What can a binder do with an exposed phenylalanine that has acidic residues on one side and a tyrosine on the other? That is the central feature of the site studied here, on a tetratricopeptide repeat protein from Cytophagales, a helical protein whose sequence here may be one domain of a longer chain. The binder is a nanobody, which reaches the site with its three variable loops (CDR1, CDR2 and CDR3) and part of its framework. The structures and the binding outcomes below all come from computation; nobody has measured them in a laboratory.

The target sequence: MNTERIKLLEKFIAEDPDDAFSRYALALELSNDDPNKAVTILLALIKDNPQYVPTYYQVGLLLLDQNRLEEAKIILEQGIKTARLQNEHKAATELKQLFEELD

The starting nanobody, which is the first parent sequence: QVQLVESGGGSVQAGGSLRLSCAASGYGNYPFDVAWFRQAPGKGDERVAVIKPSGKTTNYADSVKGRFTISQDNAKNTVYLQMNSLKPEDTALYYCASNGVHPNPSAYVNWGQGTQVTVSS

Predicted starting complex, target first:
Amino acid sequence: MNTERIKLLEKFIAEDPDDAFSRYALALELSNDDPNKAVTILLALIKDNPQYVPTYYQVGLLLLDQNRLEEAKIILEQGIKTARLQNEHKAATELKQLFEELD
Amino acid sequence: QVQLVESGGGSVQAGGSLRLSCAASGYGNYPFDVAWFRQAPGKGDERVAVIKPSGKTTNYADSVKGRFTISQDNAKNTVYLQMNSLKPEDTALYYCASNGVHPNPSAYVNWGQGTQVTVSS
């Protein structure tokens, strides 16, 4: 966990709450030491910016690590659909591969 | 592993131009967004510009609007920051960061080391 980077990202988010880049990056900095907060941030990011494709893969992994399989499946299905709609086909493939590991 | 390497920094007179590069390796053909940041002496960091993976959405800090342009060359996995009409207050360490969607290392945020820009009067 990088405390200086966390403070920087929190500053950027305070200045621009719509900054999906910084919100995603903050969740990743927290994911090892505070995975519940990381999940909370990523779920809120999905709510606020559902078209930000990186979010779906990362929250899917964190939910899977917490043995929250049904939630992970729902999030990953949404991510696959979103990635395809945005022509992010490589991302859609990666999301689908993770989704299929749950079945 | 994913790596970001900045280049193109240097010293320039006020009014001049520089083009910074943020070269990404390890992403392959995966999409990634890039943000440029700067840290001036005695000031906190500022997010200067962001470009989305498609290259269609950009955002700029008010301090650089109209002078800086962010762009990308996906064939080279490189994001550029064209800096025109440079001012002494643009003097800073400029660094890039990227988010990717990718299993393992590219799912993480990656941070560059930075390149120094010095603008003299």

How does the starting nanobody sit on the site? Residues are numbered sequentially along each chain. The phenylalanine is the target's Phe21, and the binder's Asp33, Ala35, Phe37, Ala97 and Asn99 all pack against it. Binder Arg47 forms salt bridges with target Asp16 and Asp19, while binder Tyr30 lies at the far side, against target Lys90 and Glu94. Each candidate below changes the parent sequence, which is replaced only when a candidate is predicted to do better.

What happens with three substitutions together: proline 31 to phenylalanine, aspartate 33 to glycine and asparagine 99 to threonine? The candidate is predicted to bind more weakly, and the parent sequence stays. In the parent, Asp33 hydrogen-bonds to target Tyr52, and Asn99 bonds to both Tyr52 and the backbone of Phe21. The candidate has no reliable modelled pose, so the blame cannot be divided. One likely factor is the loss of Asp33's polar side chain, since glycine has nothing to offer Tyr52.

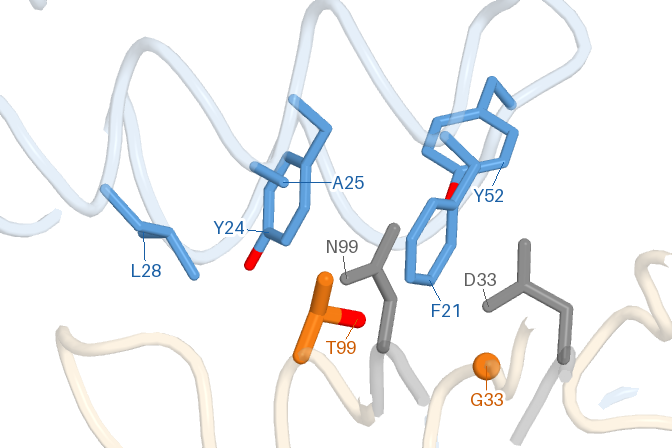
Asparagine 99 to threonine and aspartate 33 to glycine near target Phe21, Tyr24, Ala25, Leu28 and Tyr52, with old side chains gray, new ones orange and target residues blue. The close-ups each come from a single predicted structure, whose polar contacts are dashed; the description keeps to bonds found in a majority of the models.

What if tyrosine 30, in CDR1, becomes glutamine? Predicted binding is about the same, so the substitution is not adopted. Tyr30 packs on target Lys90 and Glu94 and hydrogen-bonds to Glu94; Gln30 makes no steady contact. Perhaps a polar side chain is simply at ease beside these charged residues, even without a fixed partner.

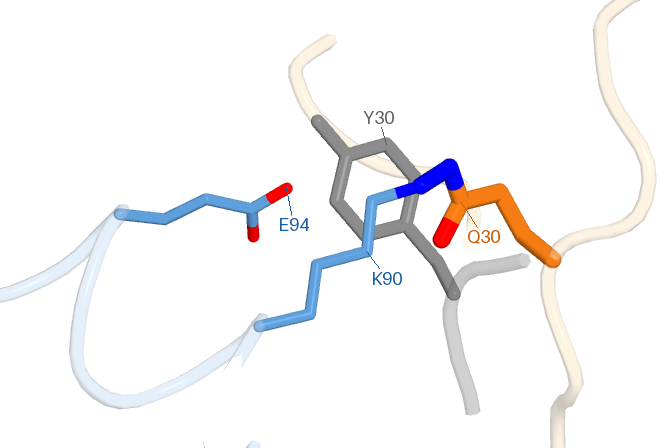
Tyrosine 30 to glutamine, near target Lys90 and Glu94.

And alanine 97 to aspartate, in CDR3? This candidate is predicted to bind more weakly, and the parent sequence is kept. Ala97 is a small, nonpolar residue packed on target Phe21. The model of the aspartate version is not reliable, but a negative charge is probably a poor neighbor for that aromatic ring.

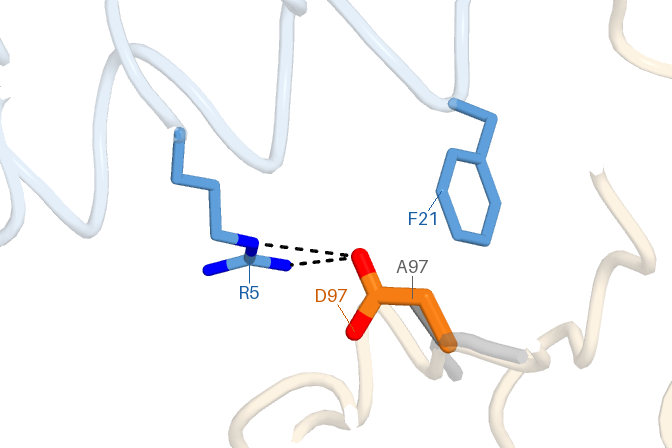
Alanine 97 to aspartate, near target Arg5 and Phe21.

Can tyrosine 30 become leucine instead? More weakly is how this one is predicted to bind, and Tyr30 remains. Leucine cannot form the tyrosine's hydrogen bond to target Glu94, and no dependable pose emerges. A greasy side chain probably suits the charged pair Lys90 and Glu94 less well than a polar one, which would also fit the result for glutamine.

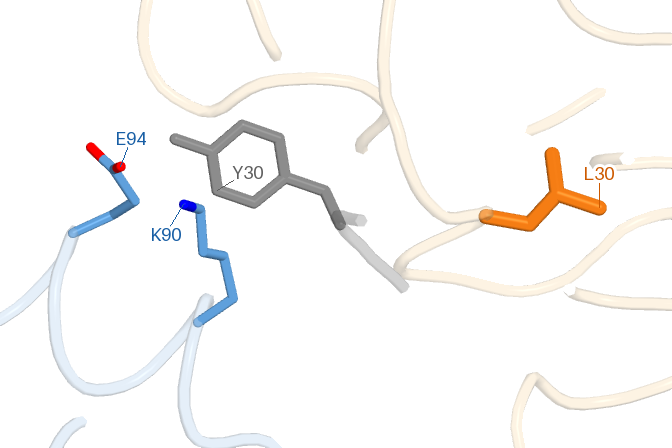
Tyrosine 30 to leucine, laid onto the earlier design's pose, near target Lys90 and Glu94.

What do tyrosine 30 to phenylalanine, serine 98 to asparagine and tyrosine 108 to aspartate do in combination? The trio is predicted to bind more weakly and is dropped. Tyr108 packs on target Leu28, where a charged aspartate is likely to be unwelcome. Still, the three changes came together and the modelled pose is uncertain, so that remains a suspicion.

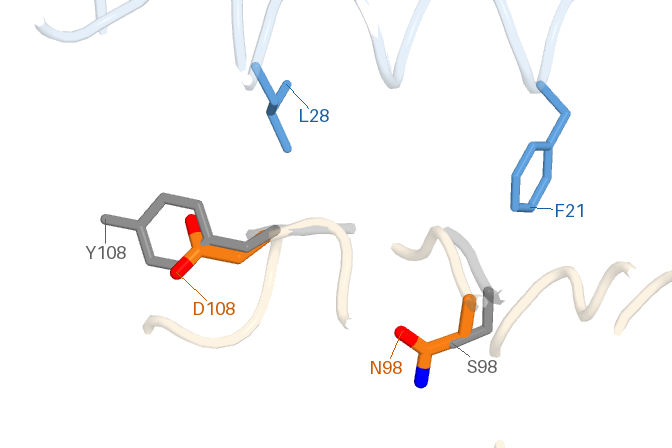
Tyrosine 108 to aspartate and serine 98 to asparagine, near target Phe21 and Leu28.

What about alanine 35 to aspartate, serine 98 to arginine, valine 101 to isoleucine and proline 103 to threonine? Predicted binding is weaker, and the parent sequence stands. Ala35 packs on target Phe21, Val101 on Val53, Pro54 and Ala91, and Pro103 on Glu94. Placing a charge at position 35, against Phe21, is a plausible cause, but without a trustworthy pose none of the four can be singled out.

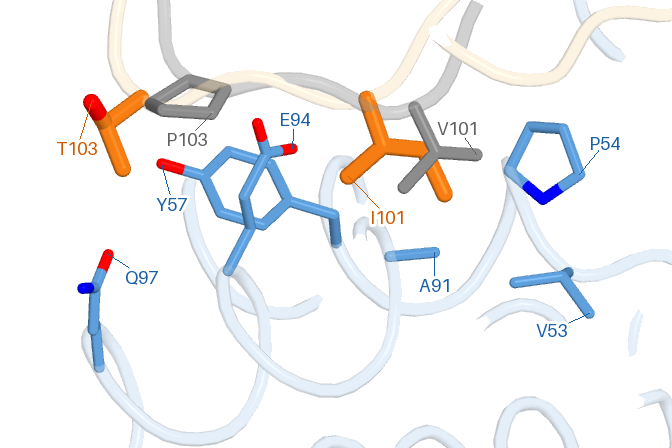
Valine 101 to isoleucine and proline 103 to threonine, near target Val53, Pro54, Tyr57, Ala91, Glu94 and Gln97.

What if asparagine 99 is cut back to alanine? The candidate is predicted to bind more tightly, and it becomes the new parent sequence. Ala99 gives up the hydrogen bonds to Tyr52 and the Phe21 backbone but still packs on target Phe21 and Tyr24. A small nonpolar side chain may simply suit these two aromatic residues better than a polar one.

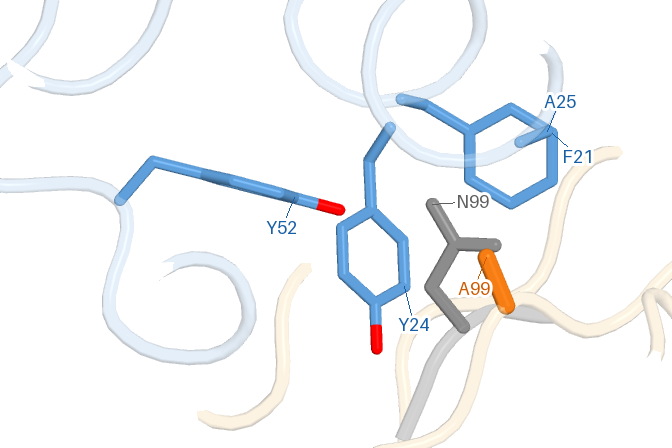
Asparagine 99 to alanine, near target Phe21, Tyr24, Ala25 and Tyr52.

Would more bulk help, with lysine 52 to alanine, serine 98 to methionine, alanine 99 to leucine and alanine 107 to phenylalanine? This set is predicted to bind more weakly, so Ala99 and the rest stay. Leu99 adds target Ala25 to the contacts with Phe21 and Tyr24, and Phe107 brushes Leu28 and Gln58. The extra contact brings no predicted gain; the larger side chains may be too big for the space, though no single one is shown to be at fault.

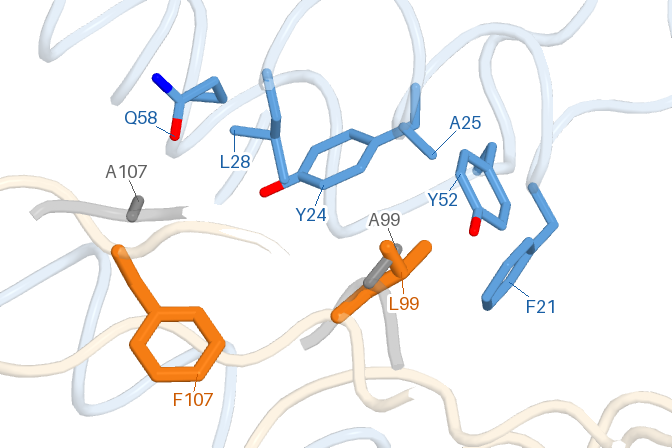
Alanine 99 to leucine and alanine 107 to phenylalanine, near target Phe21, Tyr24, Ala25, Leu28, Tyr52 and Gln58.

How does the design take tyrosine 30 to phenylalanine, aspartate 33 to glutamate, glycine 100 to proline and proline 103 to threonine? It is predicted to bind much more weakly, and all four are discarded. In the parent, Asp33 hydrogen-bonds to target Tyr52, the backbone of Gly100 bonds to Tyr24, and Pro103 packs on Tyr57. No reliable pose replaces these contacts, so they cannot show which change does the harm.

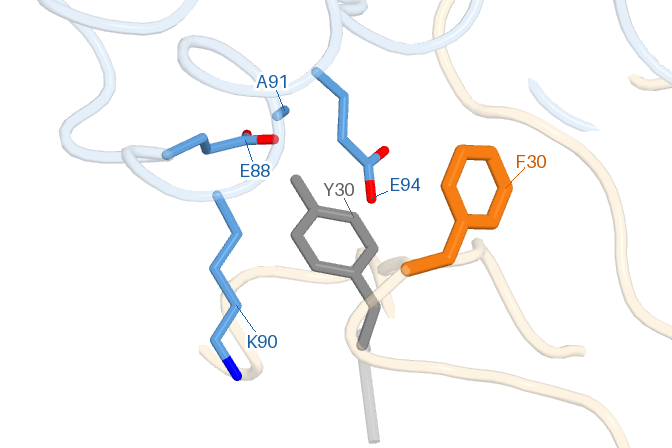
Tyrosine 30 to phenylalanine, laid onto the earlier design's pose, near target Glu88, Lys90, Ala91 and Glu94.

Does it matter if aspartate 33 to glutamate and glycine 100 to proline are joined instead by valine 101 to leucine and proline 103 to leucine? Again the candidate is predicted to bind much more weakly, and the parent sequence is unchanged. Glu33 and Pro100 are common to both large losses, which makes them suspects, but neither has been tried alone. The pose is again unreliable.

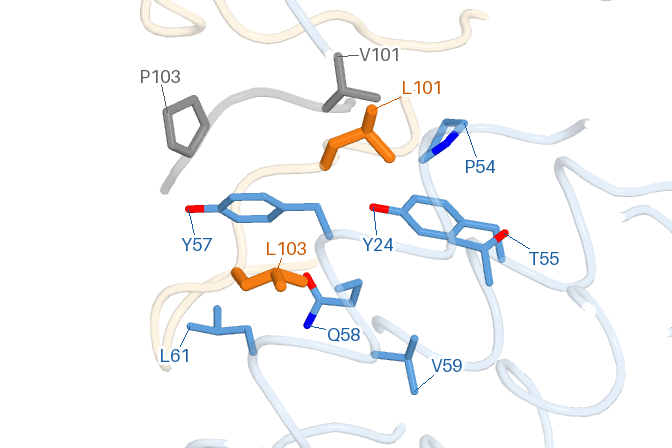
Proline 103 to leucine and valine 101 to leucine, laid onto the earlier design's pose, near target Tyr24, Pro54, Thr55, Tyr57, Gln58, Val59 and Leu61.

What does tyrosine 108 to phenylalanine change? Almost nothing: predicted binding is about the same, and Tyr108 stays. The tyrosine lightly touches target Leu28 and Asn32, while Phe108 packs on Asn32. Both are aromatic and similar in size, which may be why the swap is tolerated.

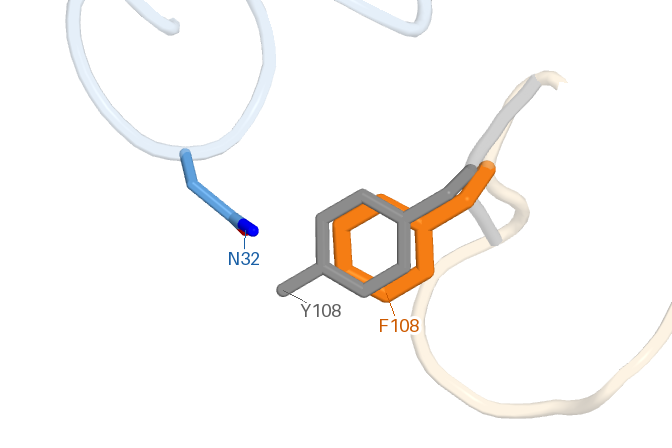
Tyrosine 108 to phenylalanine, near target Asn32.

What of lysine 52 to glutamate, serine 54 to arginine, glycine 100 to aspartate and valine 101 to threonine? Together they are predicted to bind more tightly, and all four are carried forward. Arg54 forms a salt bridge with target Glu88, and Glu52 now packs on Tyr52. Asp100 keeps the backbone hydrogen bond to Tyr24, and Thr101 still packs on Pro54. The new charge pair at Glu88 is a likely contributor, though the gain belongs to the set.

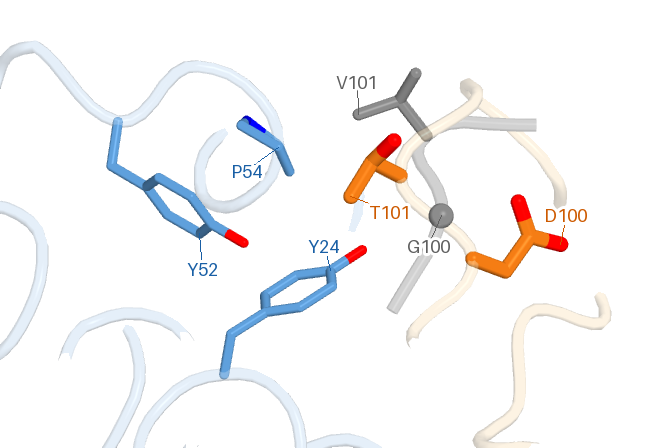
Valine 101 to threonine and glycine 100 to aspartate, near target Tyr24, Tyr52 and Pro54.

What follows from proline 31 to aspartate, proline 105 to arginine and serine 106 to asparagine? This candidate is predicted to bind more tightly, and it becomes the parent sequence. Asp31 forms a salt bridge with target Lys90; Arg105 packs on Leu61 and pairs with Glu101. Asn106, like the serine before it, makes no steady contact. Opposite charges brought together probably help, but the two pairs arrived at once.

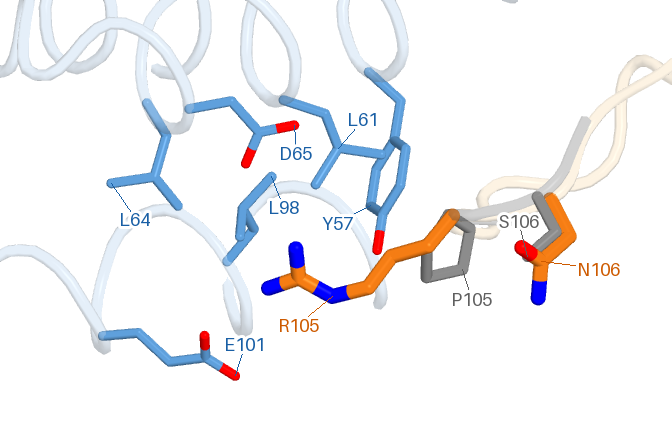
Proline 105 to arginine and serine 106 to asparagine, near target Tyr57, Leu61, Leu64, Asp65, Leu98 and Glu101.

And arginine 54 to tyrosine, alanine 97 to threonine, aspartate 100 to serine and alanine 107 to leucine? The four are predicted to bind much more weakly and are rejected. Tyr54 packs on target Pro54 and Ala91 but loses the salt bridge with Glu88, and Arg105 loses its own with Glu101. Thr97 still packs on Phe21, and Leu107 reaches Gln58 as well as Leu28. Losing charge pairs may explain part of the drop.

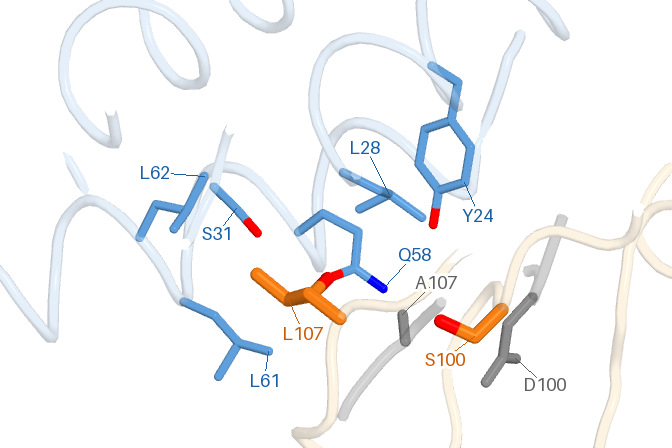
Alanine 107 to leucine and aspartate 100 to serine, near target Tyr24, Leu28, Ser31, Gln58, Leu61 and Leu62.

What if valine 50 becomes tyrosine, proline 103 phenylalanine and arginine 105 leucine? Much weaker binding is predicted, and the parent sequence holds. Tyr50 packs on target Asp19 and Phe21, and Phe103 keeps the proline's contacts with Tyr57, Ala91 and Glu94. Leu105 still packs on Leu61 but, being uncharged, cannot pair with Glu101. That loss may matter, yet the contacts alone don't account for so large a fall.

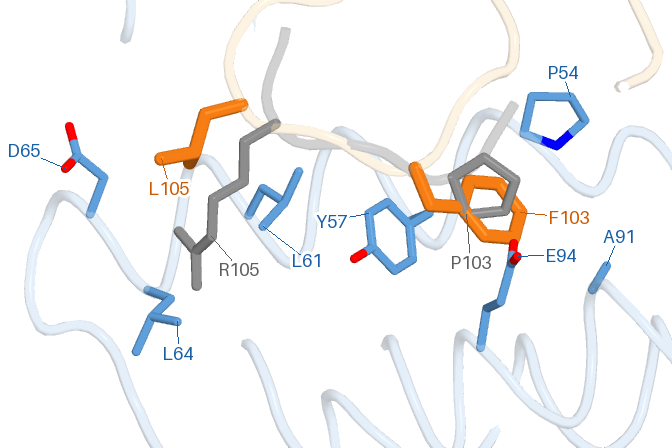
Proline 103 to phenylalanine and arginine 105 to leucine, near target Pro54, Tyr57, Leu61, Leu64, Asp65, Ala91 and Glu94.

How do alanine 35 to tyrosine, glutamate 52 to isoleucine, arginine 54 to glutamine and serine 98 to valine fare? They are predicted to bind more weakly, and none is kept. Tyr35 gains a hydrogen bond to target Asp19, but binder Arg47 no longer packs there. Ile52 only grazes Tyr52, and Gln54 touches Glu88 without a salt bridge. The missing charge at position 54 is one plausible reason among several.

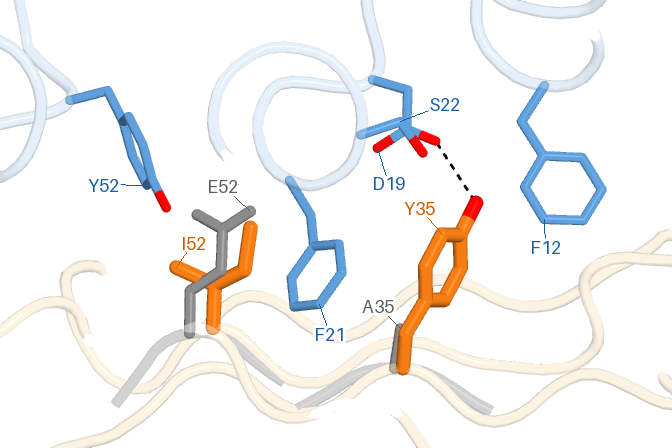
Alanine 35 to tyrosine and glutamate 52 to isoleucine, near target Phe12, Asp19, Phe21, Ser22 and Tyr52.

What does threonine 57 to arginine do, on its own? It is predicted to bind more tightly, and Arg57 joins the parent sequence. The threonine had no steady contact; the arginine hydrogen-bonds to target Gln86. Nearby, Arg54 trades its salt bridge with Glu88 for one with Glu94, and comes close to the like-charged Lys90. The longer, polar side chain probably helps by reaching a partner that threonine could not.

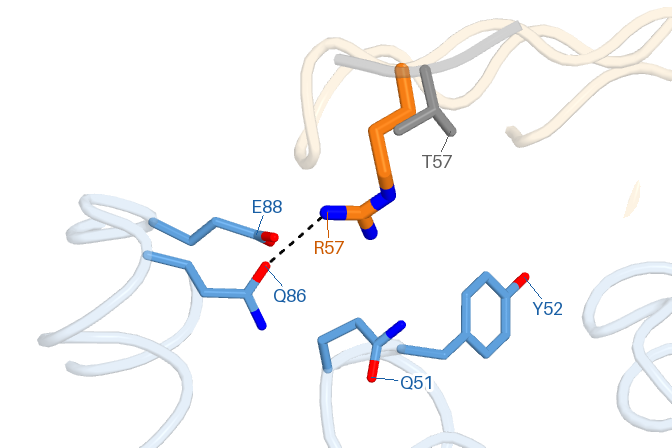
Threonine 57 to arginine, near target Gln51, Tyr52, Gln86 and Glu88.

What about glycine 55 to serine, histidine 102 to glycine and asparagine 104 to serine? The trio is predicted to bind more tightly and is adopted. Ser55 and Gly102 make only glancing contacts, as did the residues they replace. At position 104, the backbone now hydrogen-bonds to target Gln58. The smaller residues at 102 and 104 may let the loop settle more closely, but the gain cannot be assigned to one of them.

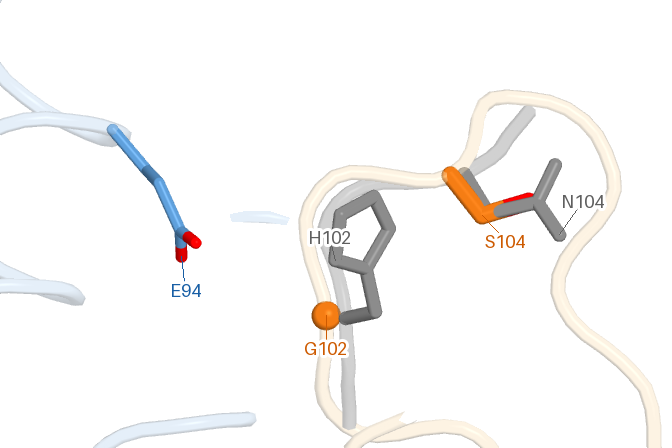
Asparagine 104 to serine and histidine 102 to glycine, near target Glu94.

Can alanine 107 become proline? Predicted binding is about the same, so Ala107 stays. Pro107 packs on target Leu28, as alanine does, and adds Gln58, while Arg105 regains its salt bridge with Glu101. Why these additions bring no predicted gain is not clear from the contacts.

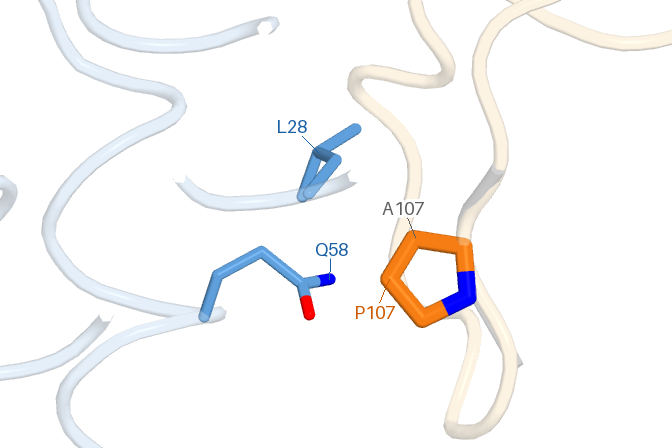
Alanine 107 to proline, near target Leu28 and Gln58.

Which design comes out best? It is the parent sequence that already carried Ser55, Gly102 and Ser104, and it is predicted to bind much more tightly than the starting nanobody, with a confident modelled interface.

The best design: QVQLVESGGGSVQAGGSLRLSCAASGYGNYDFDVAWFRQAPGKGDERVAVIEPRSKRTNYADSVKGRFTISQDNAKNTVYLQMNSLKPEDTALYYCASADTGPSRNAYVNWGQGTQVTVSS

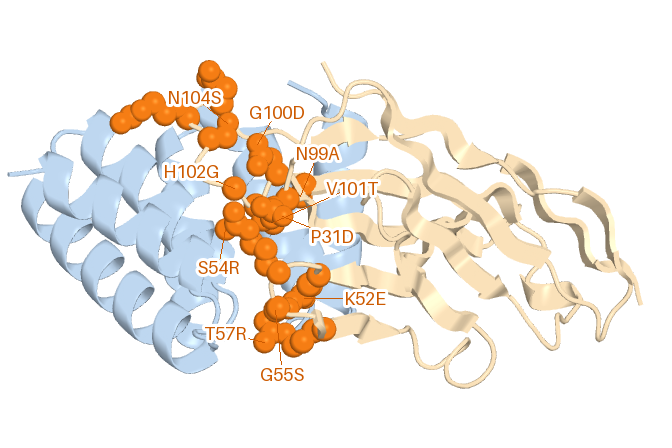
The whole final complex, with the target pale blue, the binder pale orange and the side chains that differ from the start shown as orange spheres.

What, then, does this target want from a binder? Around target Phe21, the predictions favor small, nonpolar side chains: alanine at 99 and 97, and probably at 35, where both larger and charged replacements appeared only in losing sets. Asp33, bonded to Tyr52, looks worth keeping, though it was never changed alone. Framework Arg47, facing Asp16 and Asp19, was never varied.

Toward the far side, charge should be matched: aspartate at 31 for Lys90, and arginine at 54 for Glu88 or Glu94. Arginine at 57 is the best supported of these polar additions, because it was tested alone. Position 30 accepts glutamine but not leucine. In CDR3, position 108 tolerates either aromatic residue, Pro103 is best left in place, and 107 accepts alanine or proline, while bulkier choices came only in losing sets. What to avoid is a charge against Phe21, bulk added for its own sake and, more tentatively, proline at 100 or glutamate at 33.